# Mutations in a nanobody against an Lrp/AsnC ligand-binding domain

The target was an Lrp/AsnC ligand binding domain-containing protein from Amaricoccus sp., possibly a single domain of it.

Target sequence: MICVFIQLRCHPGRTYEVADAIYDREFASELFSTSGDWDLIMKVYIPDDEDVGRFVNERLRDIPHVERSLTTMTFRAF

Starting nanobody: QVQLVESGGGLVQAGGSLRLSCAASGRTDIIKTMGWFRQAPGKEREFVAAIAVVRTFAYYADSVKGRFTISRDNAKNTVYLQMNSLKPEDTAVYYCAASVRRSFLKFRRGDEAYWGQGTQVTVSS

Predicted complex (target, then binder):
Amino acid sequence: MICVFIQLRCHPGRTYEVADAIYDREFASELFSTSGDWDLIMKVYIPDDEDVGRFVNERLRDIPHVERSLTTMTFRAF
Amino acid sequence: QVQLVESGGGLVQAGGSLRLSCAASGRTDIIKTMGWFRQAPGKEREFVAAIAVVRTFAYYADSVKGRFTISRDNAKNTVYLQMNSLKPEDTAVYYCAASVRRSFLKFRRGDEAYWGQGTQVTVSS
Repeated sequence: MICVFIQLRCHPGRTYEVADAIYDREFASELFSTSGDWDLIMKVYIPDDEDVGRFVNERLRDIPHVERSLTTMTFRAF
Repeated sequence: QVQLVESGGGLVQAGGSLRLSCAASGRTDIIKTMGWFRQAPGKEREFVAAIAVVRTFAYYADSVKGRFTISRDNAKNTVYLQMNSLKPEDTAVYYCAASVRRSFLKFRRGDEAYWGQGTQVTVSS
């Protein structure tokens, strides 16, 4: 399993709806609302033999009210 | 069926920190969401923060983002609210709440929650 962080910017007033959709899909292992330019950050574990871009894209496109996403790859936990 | 007991409130100077705890007992197996609300004198009760019981999903009211952190100890059915950089505007009675539903949207409305007794937080200027 590899770990990635995904930050989401949601349509105005829709952050809780996006969060509920992620919660219902059990897509993320952790999900937080955040301050600043992004509305949510989530931690996602992906199988080592998966294409990260395809895995994430296939799972995000069905979530309504997402304006932008940024996926950050990780390599080592300290 | 579900009992919630808050602790950790008190008096603190502006810029200070407090950590609130909420222990759940009884039918804790049915709880899906836990969180905090607050009510200042003469104001309506307002949502502060929520966390999913099964996974680490957390939500914050805009007024507390970056200053407050909600967390949960799964083994003890206890939720914590770490409050940093406290302001006089944070003065309120803080209530722990729990819901059987998997919806943060419905939780923040406060319509269907079990409630604790409340703990006073006072932030002096």

The target site combined a helix bearing Y16, A19, D20 and Y23, a loop containing E26 and A28, and a strand running from S29 to S33. The starting nanobody paired its CDR2 backbone with the strand and laid CDR3 against the helix. Numbering is sequential along each chain and follows no antibody scheme.

All structures and binding effects described here were computed, and none was measured experimentally. Each variant was made from, and compared with, the best design so far, termed the baseline.

## F104→Y

The CDR3 mutation F104→Y greatly reduced predicted binding. Phenylalanine had rested against target Y16 and Y23, with its backbone hydrogen-bonded to D20. The variant could not be placed reliably on the target. One inference is that the added hydroxyl lacked room or a polar partner against the helix.

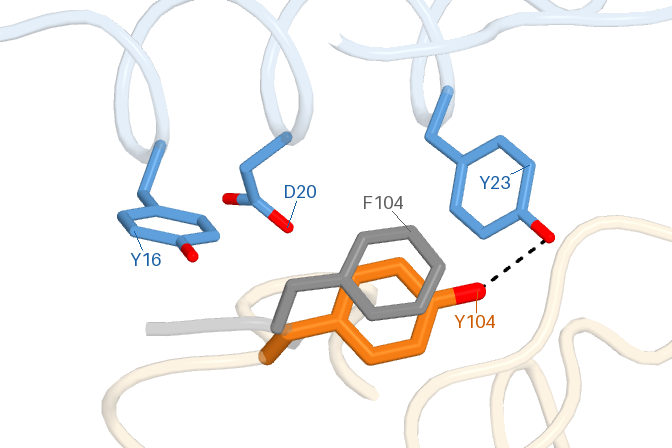
F104→Y, with the old side chain in gray, the new one in orange, and target Y16, D20 and Y23 in blue. In every panel, a dashed line is a polar contact in that particular model; a bond that most other predictions lack is treated as absent in the text.

## R102→G

Predicted binding was reduced by R102→G in CDR3. Arginine had packed against target Y23, hydrogen-bonded to its backbone and formed a salt bridge with E26. No dependable complex emerged, but glycine would remove these side-chain contacts and might also loosen the loop.

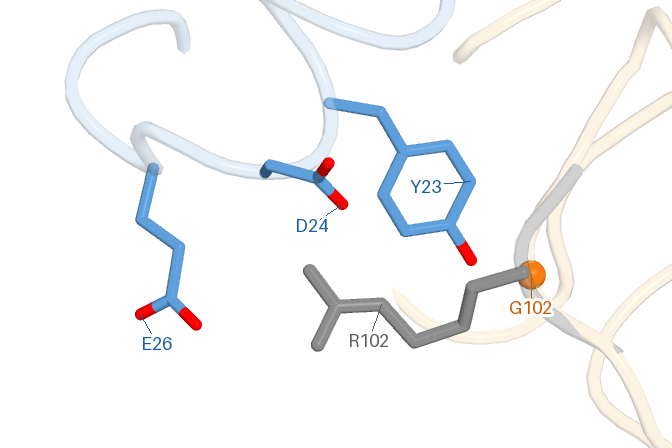
R102→G beside target Y23, D24 and E26.

## S103→Y

With S103→Y in CDR3, predicted binding was sharply reduced. Serine had formed a hydrogen bond with target D20. The variant's position was uncertain, although a tyrosine ring would probably crowd the helix and carry its hydroxyl too far out to keep that bond.

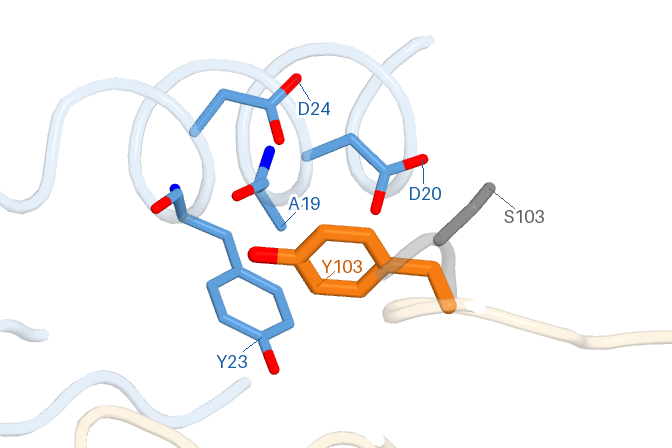
S103→Y overlaid on the baseline pose, with target A19, D20, Y23 and D24.

## R55→S

In CDR2, R55→S strongly reduced predicted binding. Arginine had lain against target E26, formed a salt bridge with it and hydrogen-bonded to the backbone of E26 and A28. Serine is probably too short to reach this loop, though the model gave no trustworthy arrangement to confirm it.

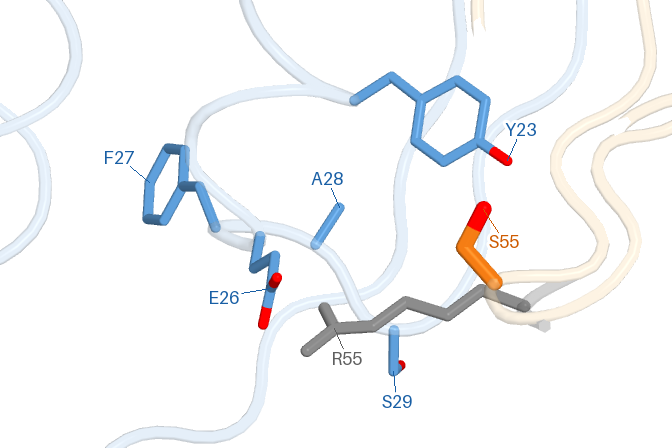
R55→S overlaid on the baseline pose, with target Y23, E26, F27, A28 and S29.

## Y59→I

The CDR2 mutation Y59→I improved predicted binding and was carried forward. Tyrosine had contacted target Y16, A19, S33 and L40. Isoleucine kept all but L40, and binder F104 gained packing against target A19. A smaller hydrophobic residue between helix and strand may have let CDR3 settle more closely.

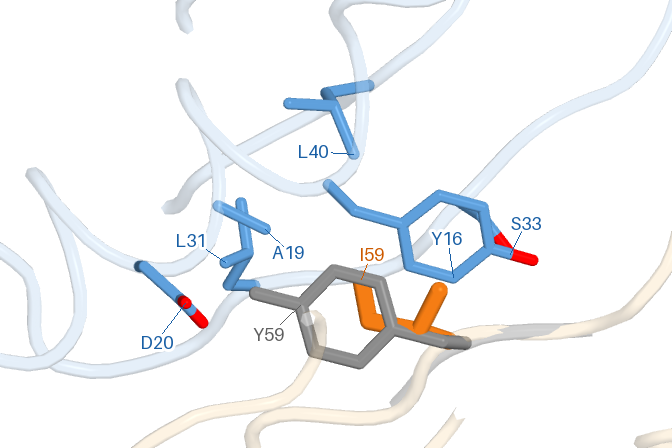
Y59→I among target Y16, A19, D20, L31, S33 and L40.

## T33→Y

Predicted binding was greatly reduced by T33→Y in CDR1. Threonine had only grazed target Y23, so losing that contact hardly explains the result. The variant had no well-defined placement; its much larger ring may have disturbed the binder loops gathered around Y23.

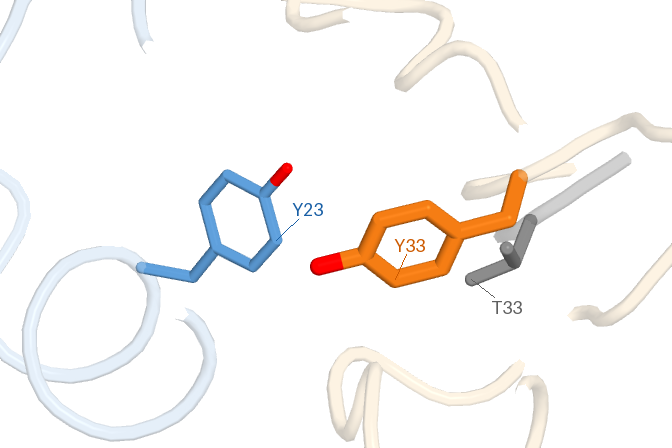
T33→Y near target Y23.

## F104→K

F104→K in CDR3 left predicted binding far below the baseline. Here phenylalanine had packed against target A19 and Y23, retaining its backbone bond to D20. Lysine's contacts could not be established. Together with the tyrosine variant, this suggested a need for a closely fitting nonpolar group, despite the nearby aspartate.

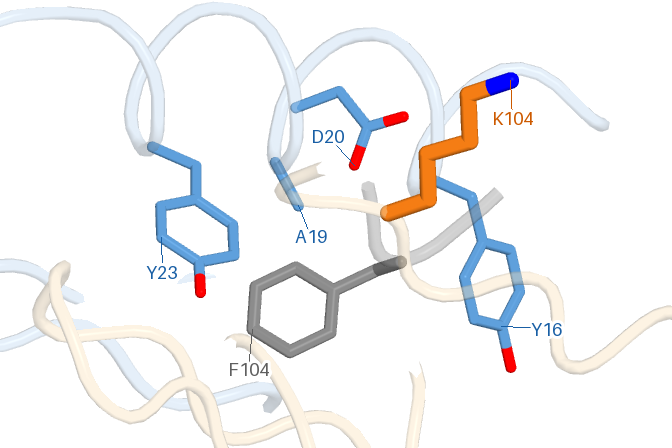
F104→K overlaid on the baseline pose, with target Y16, A19, D20 and Y23.

## R55→G, T56→I, R102→G and R108→I

Combining R55→G and T56→I in CDR2 with R102→G and R108→I in CDR3 greatly reduced predicted binding. In this baseline, binder R55 had hydrogen-bonded to the target backbone at Y23, R25 and A28, while T56 contacted target E30 and F32 and paired with the L31 backbone. Binder R102 and R108 had rested on target Y23 and Y16, respectively.

No reliable complex was obtained. Mutations at 55 and 102 had already been unfavorable alone, but the share of each change here was unresolved.

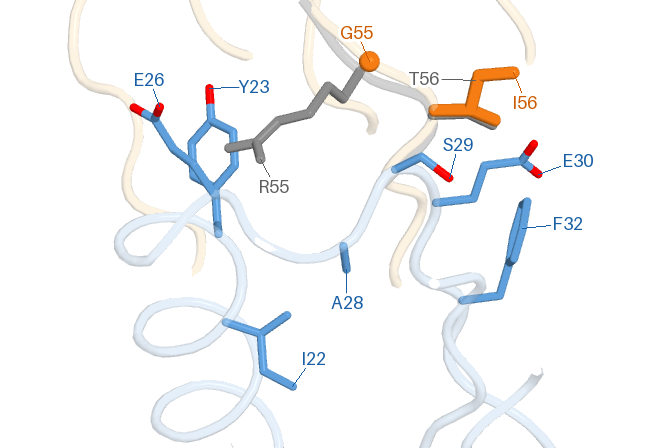
T56→I and R55→G beside target I22, Y23, E26, A28, S29, E30 and F32.

## T33→A

T33→A in CDR1 reduced predicted binding. Threonine's marginal contact with target Y23 gave way to no persistent contact, and binder F104 lost its packing on target A19. Since both a larger and a smaller residue fared worse, threonine may help support the neighboring loops.

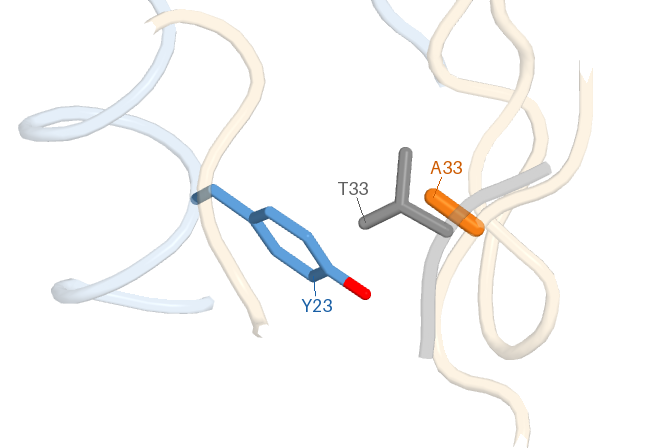
T33→A near target Y23.

## A52→T

Predicted binding was greatly improved by A52→T in CDR2, which joined Y59→I in the baseline. Threonine lay against target Y23 as alanine had, but the surrounding contacts shifted. Binder V54 gained a backbone hydrogen bond to Y23, R55 packed against that same tyrosine, and R102 gained a salt bridge with target D24.

Hydrogen bonds from binder K32 to target Y23 and from binder R55 to target A28 were lost, as was the packing of binder T56 on target E30. The slightly larger, branched side chain may have reseated CDR2 more snugly around Y23.

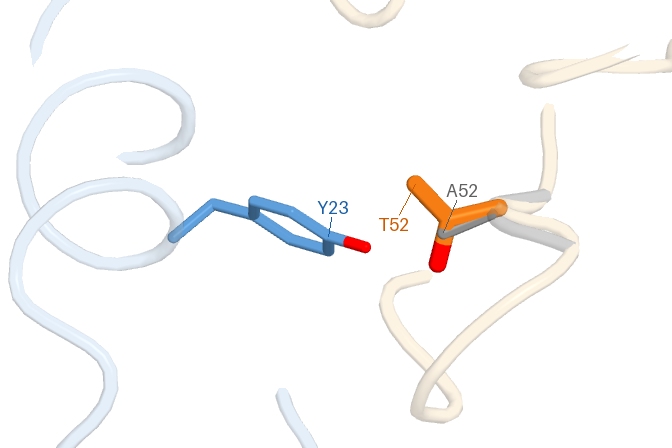
A52→T beside target Y23.

## F57→N

The CDR2 mutation F57→N sharply reduced predicted binding. Phenylalanine had bridged helix and strand, touching target I22, Y23, A28, E30 and L31. The variant's placement was unreliable, and a small polar amide presumably could not fill this largely hydrophobic space.

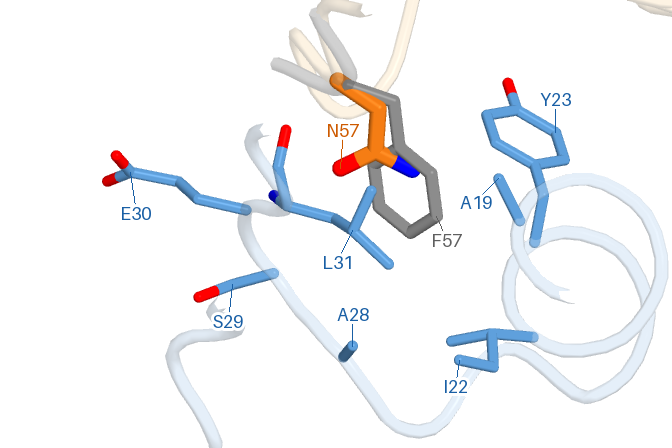
F57→N overlaid on the baseline pose, with target residues including I22, Y23, A28, E30 and L31.

## T52→R, S99→G, R108→I and A113→L

Together, T52→R in CDR2 and S99→G, R108→I and A113→L in CDR3 strongly reduced predicted binding. Binder T52 had contacted target Y23 and binder R108 target Y16, whereas S99 and A113 had no consistent target partner. The model settled on no clear complex. Crowding by arginine at 52 is plausible, but that mutation was not tested alone.

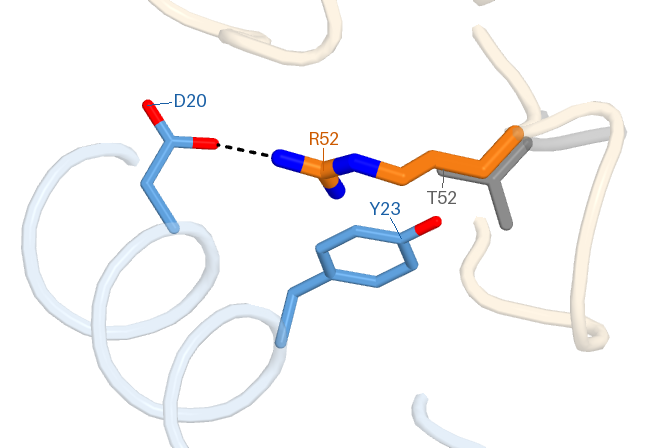
T52→R beside target D20 and Y23.

## L105→F

After L105→F in CDR3, predicted binding was greatly reduced. Leucine had lain against target Y16 and E17, with its backbone hydrogen-bonded to D20. The new contacts were uncertain; a broader, rigid ring might have pushed that backbone away from the aspartate.

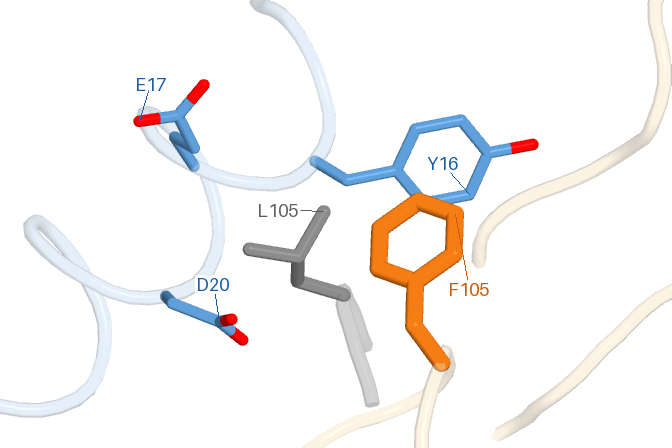
L105→F overlaid on the baseline pose, with target Y16, E17 and D20.

## I59→V, R101→K, R102→Q and R108→V

Combining I59→V in CDR2 with R101→K, R102→Q and R108→V in CDR3 improved predicted binding, and all four were carried forward. Valine at 59 kept target Y16 but gave up A19 and S33. Neither residue at 101 made a lasting target contact. Glutamine at 102 stayed on target Y23, losing arginine's packing on D20 and its salt bridges with D20 and D24. Valine at 108 touched target Y16 as arginine had.

Framework Y60 also gained a backbone hydrogen bond to target Y16 and packing against S33, perhaps because shorter side chains allowed a closer approach. No single mutation could be credited, but the salt bridges at 102 appeared dispensable in this combination.

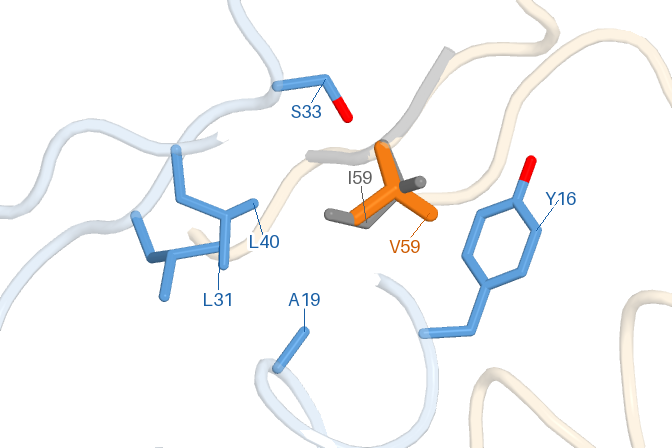
I59→V among target Y16, A19, L31, S33 and L40.

## A113→L

Predicted binding was essentially unchanged by A113→L in CDR3, and the baseline was kept. Neither side chain engaged the target consistently. This suggested that A113→L had not driven the earlier combined loss, although the background differed.

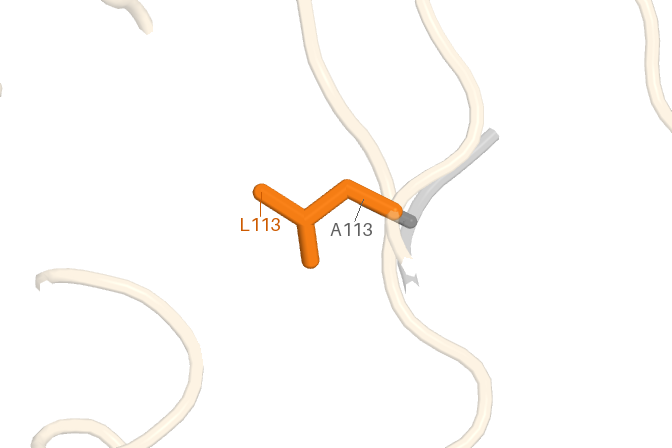
A113→L, with no target residue near enough to draw.

## K106→L

K106→L in CDR3 left predicted binding about the same and was not adopted. Although adjacent to binder L105, neither lysine nor leucine held a contact with the target, which probably explains why removing the charge mattered little.

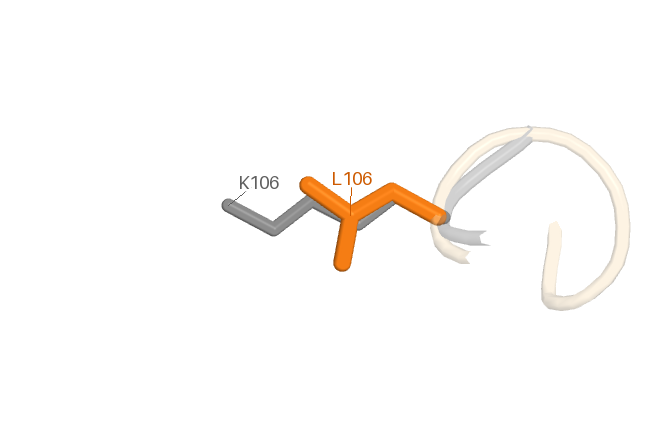
K106→L, with no target residue within drawing range.

## Final design: A52→T, Y59→V, R101→K, R102→Q and R108→V

The best design carried these five mutations. Its predicted binding was greatly improved over the start, and its interface was modelled with confidence.

Final nanobody: QVQLVESGGGLVQAGGSLRLSCAASGRTDIIKTMGWFRQAPGKEREFVAAITVVRTFAVYADSVKGRFTISRDNAKNTVYLQMNSLKPEDTAVYYCAASVKQSFLKFVRGDEAYWGQGTQVTVSS

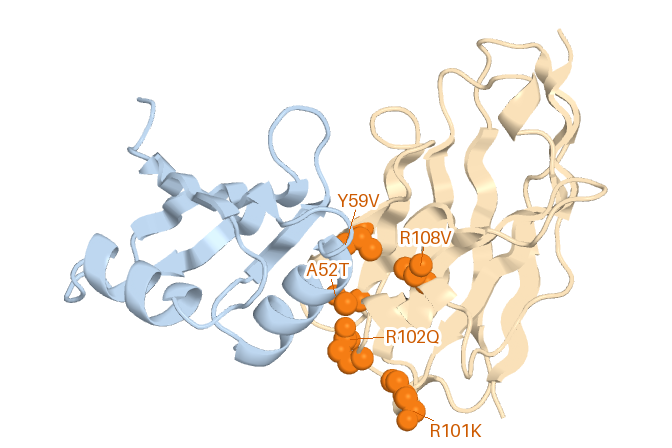
The final complex, with the target in pale blue, the binder in pale orange and side chains differing from the start as orange spheres.

## What the predictions favored

The predictions favored a binder that held both strand and helix. Along the strand, binder T56 and A58 paired through their backbones with target S29, L31 and S33 and packed against F32. Between them, position 57 preferred a hydrophobic ring to a small amide. Target Y23 was best surrounded by threonine at 52, arginine at 55 and a side chain at 102 long enough to touch it, not necessarily charged.

Further along the helix, binder S103 and the backbones of F104 and L105 hydrogen-bonded to target D20. The preferred pattern there was a small hydroxyl-bearing residue, a nonpolar ring and a leucine. Compact aliphatic residues suited position 59 beside target Y16, and valine was accommodated at 108.

The predictions argued against added bulk at binder 103 or 105, polarity at 57 or 104, serine at 55, glycine at 102, and either enlarging or trimming binder T33. Leucine at 106 or 113, outside the contact surface, brought no predicted benefit.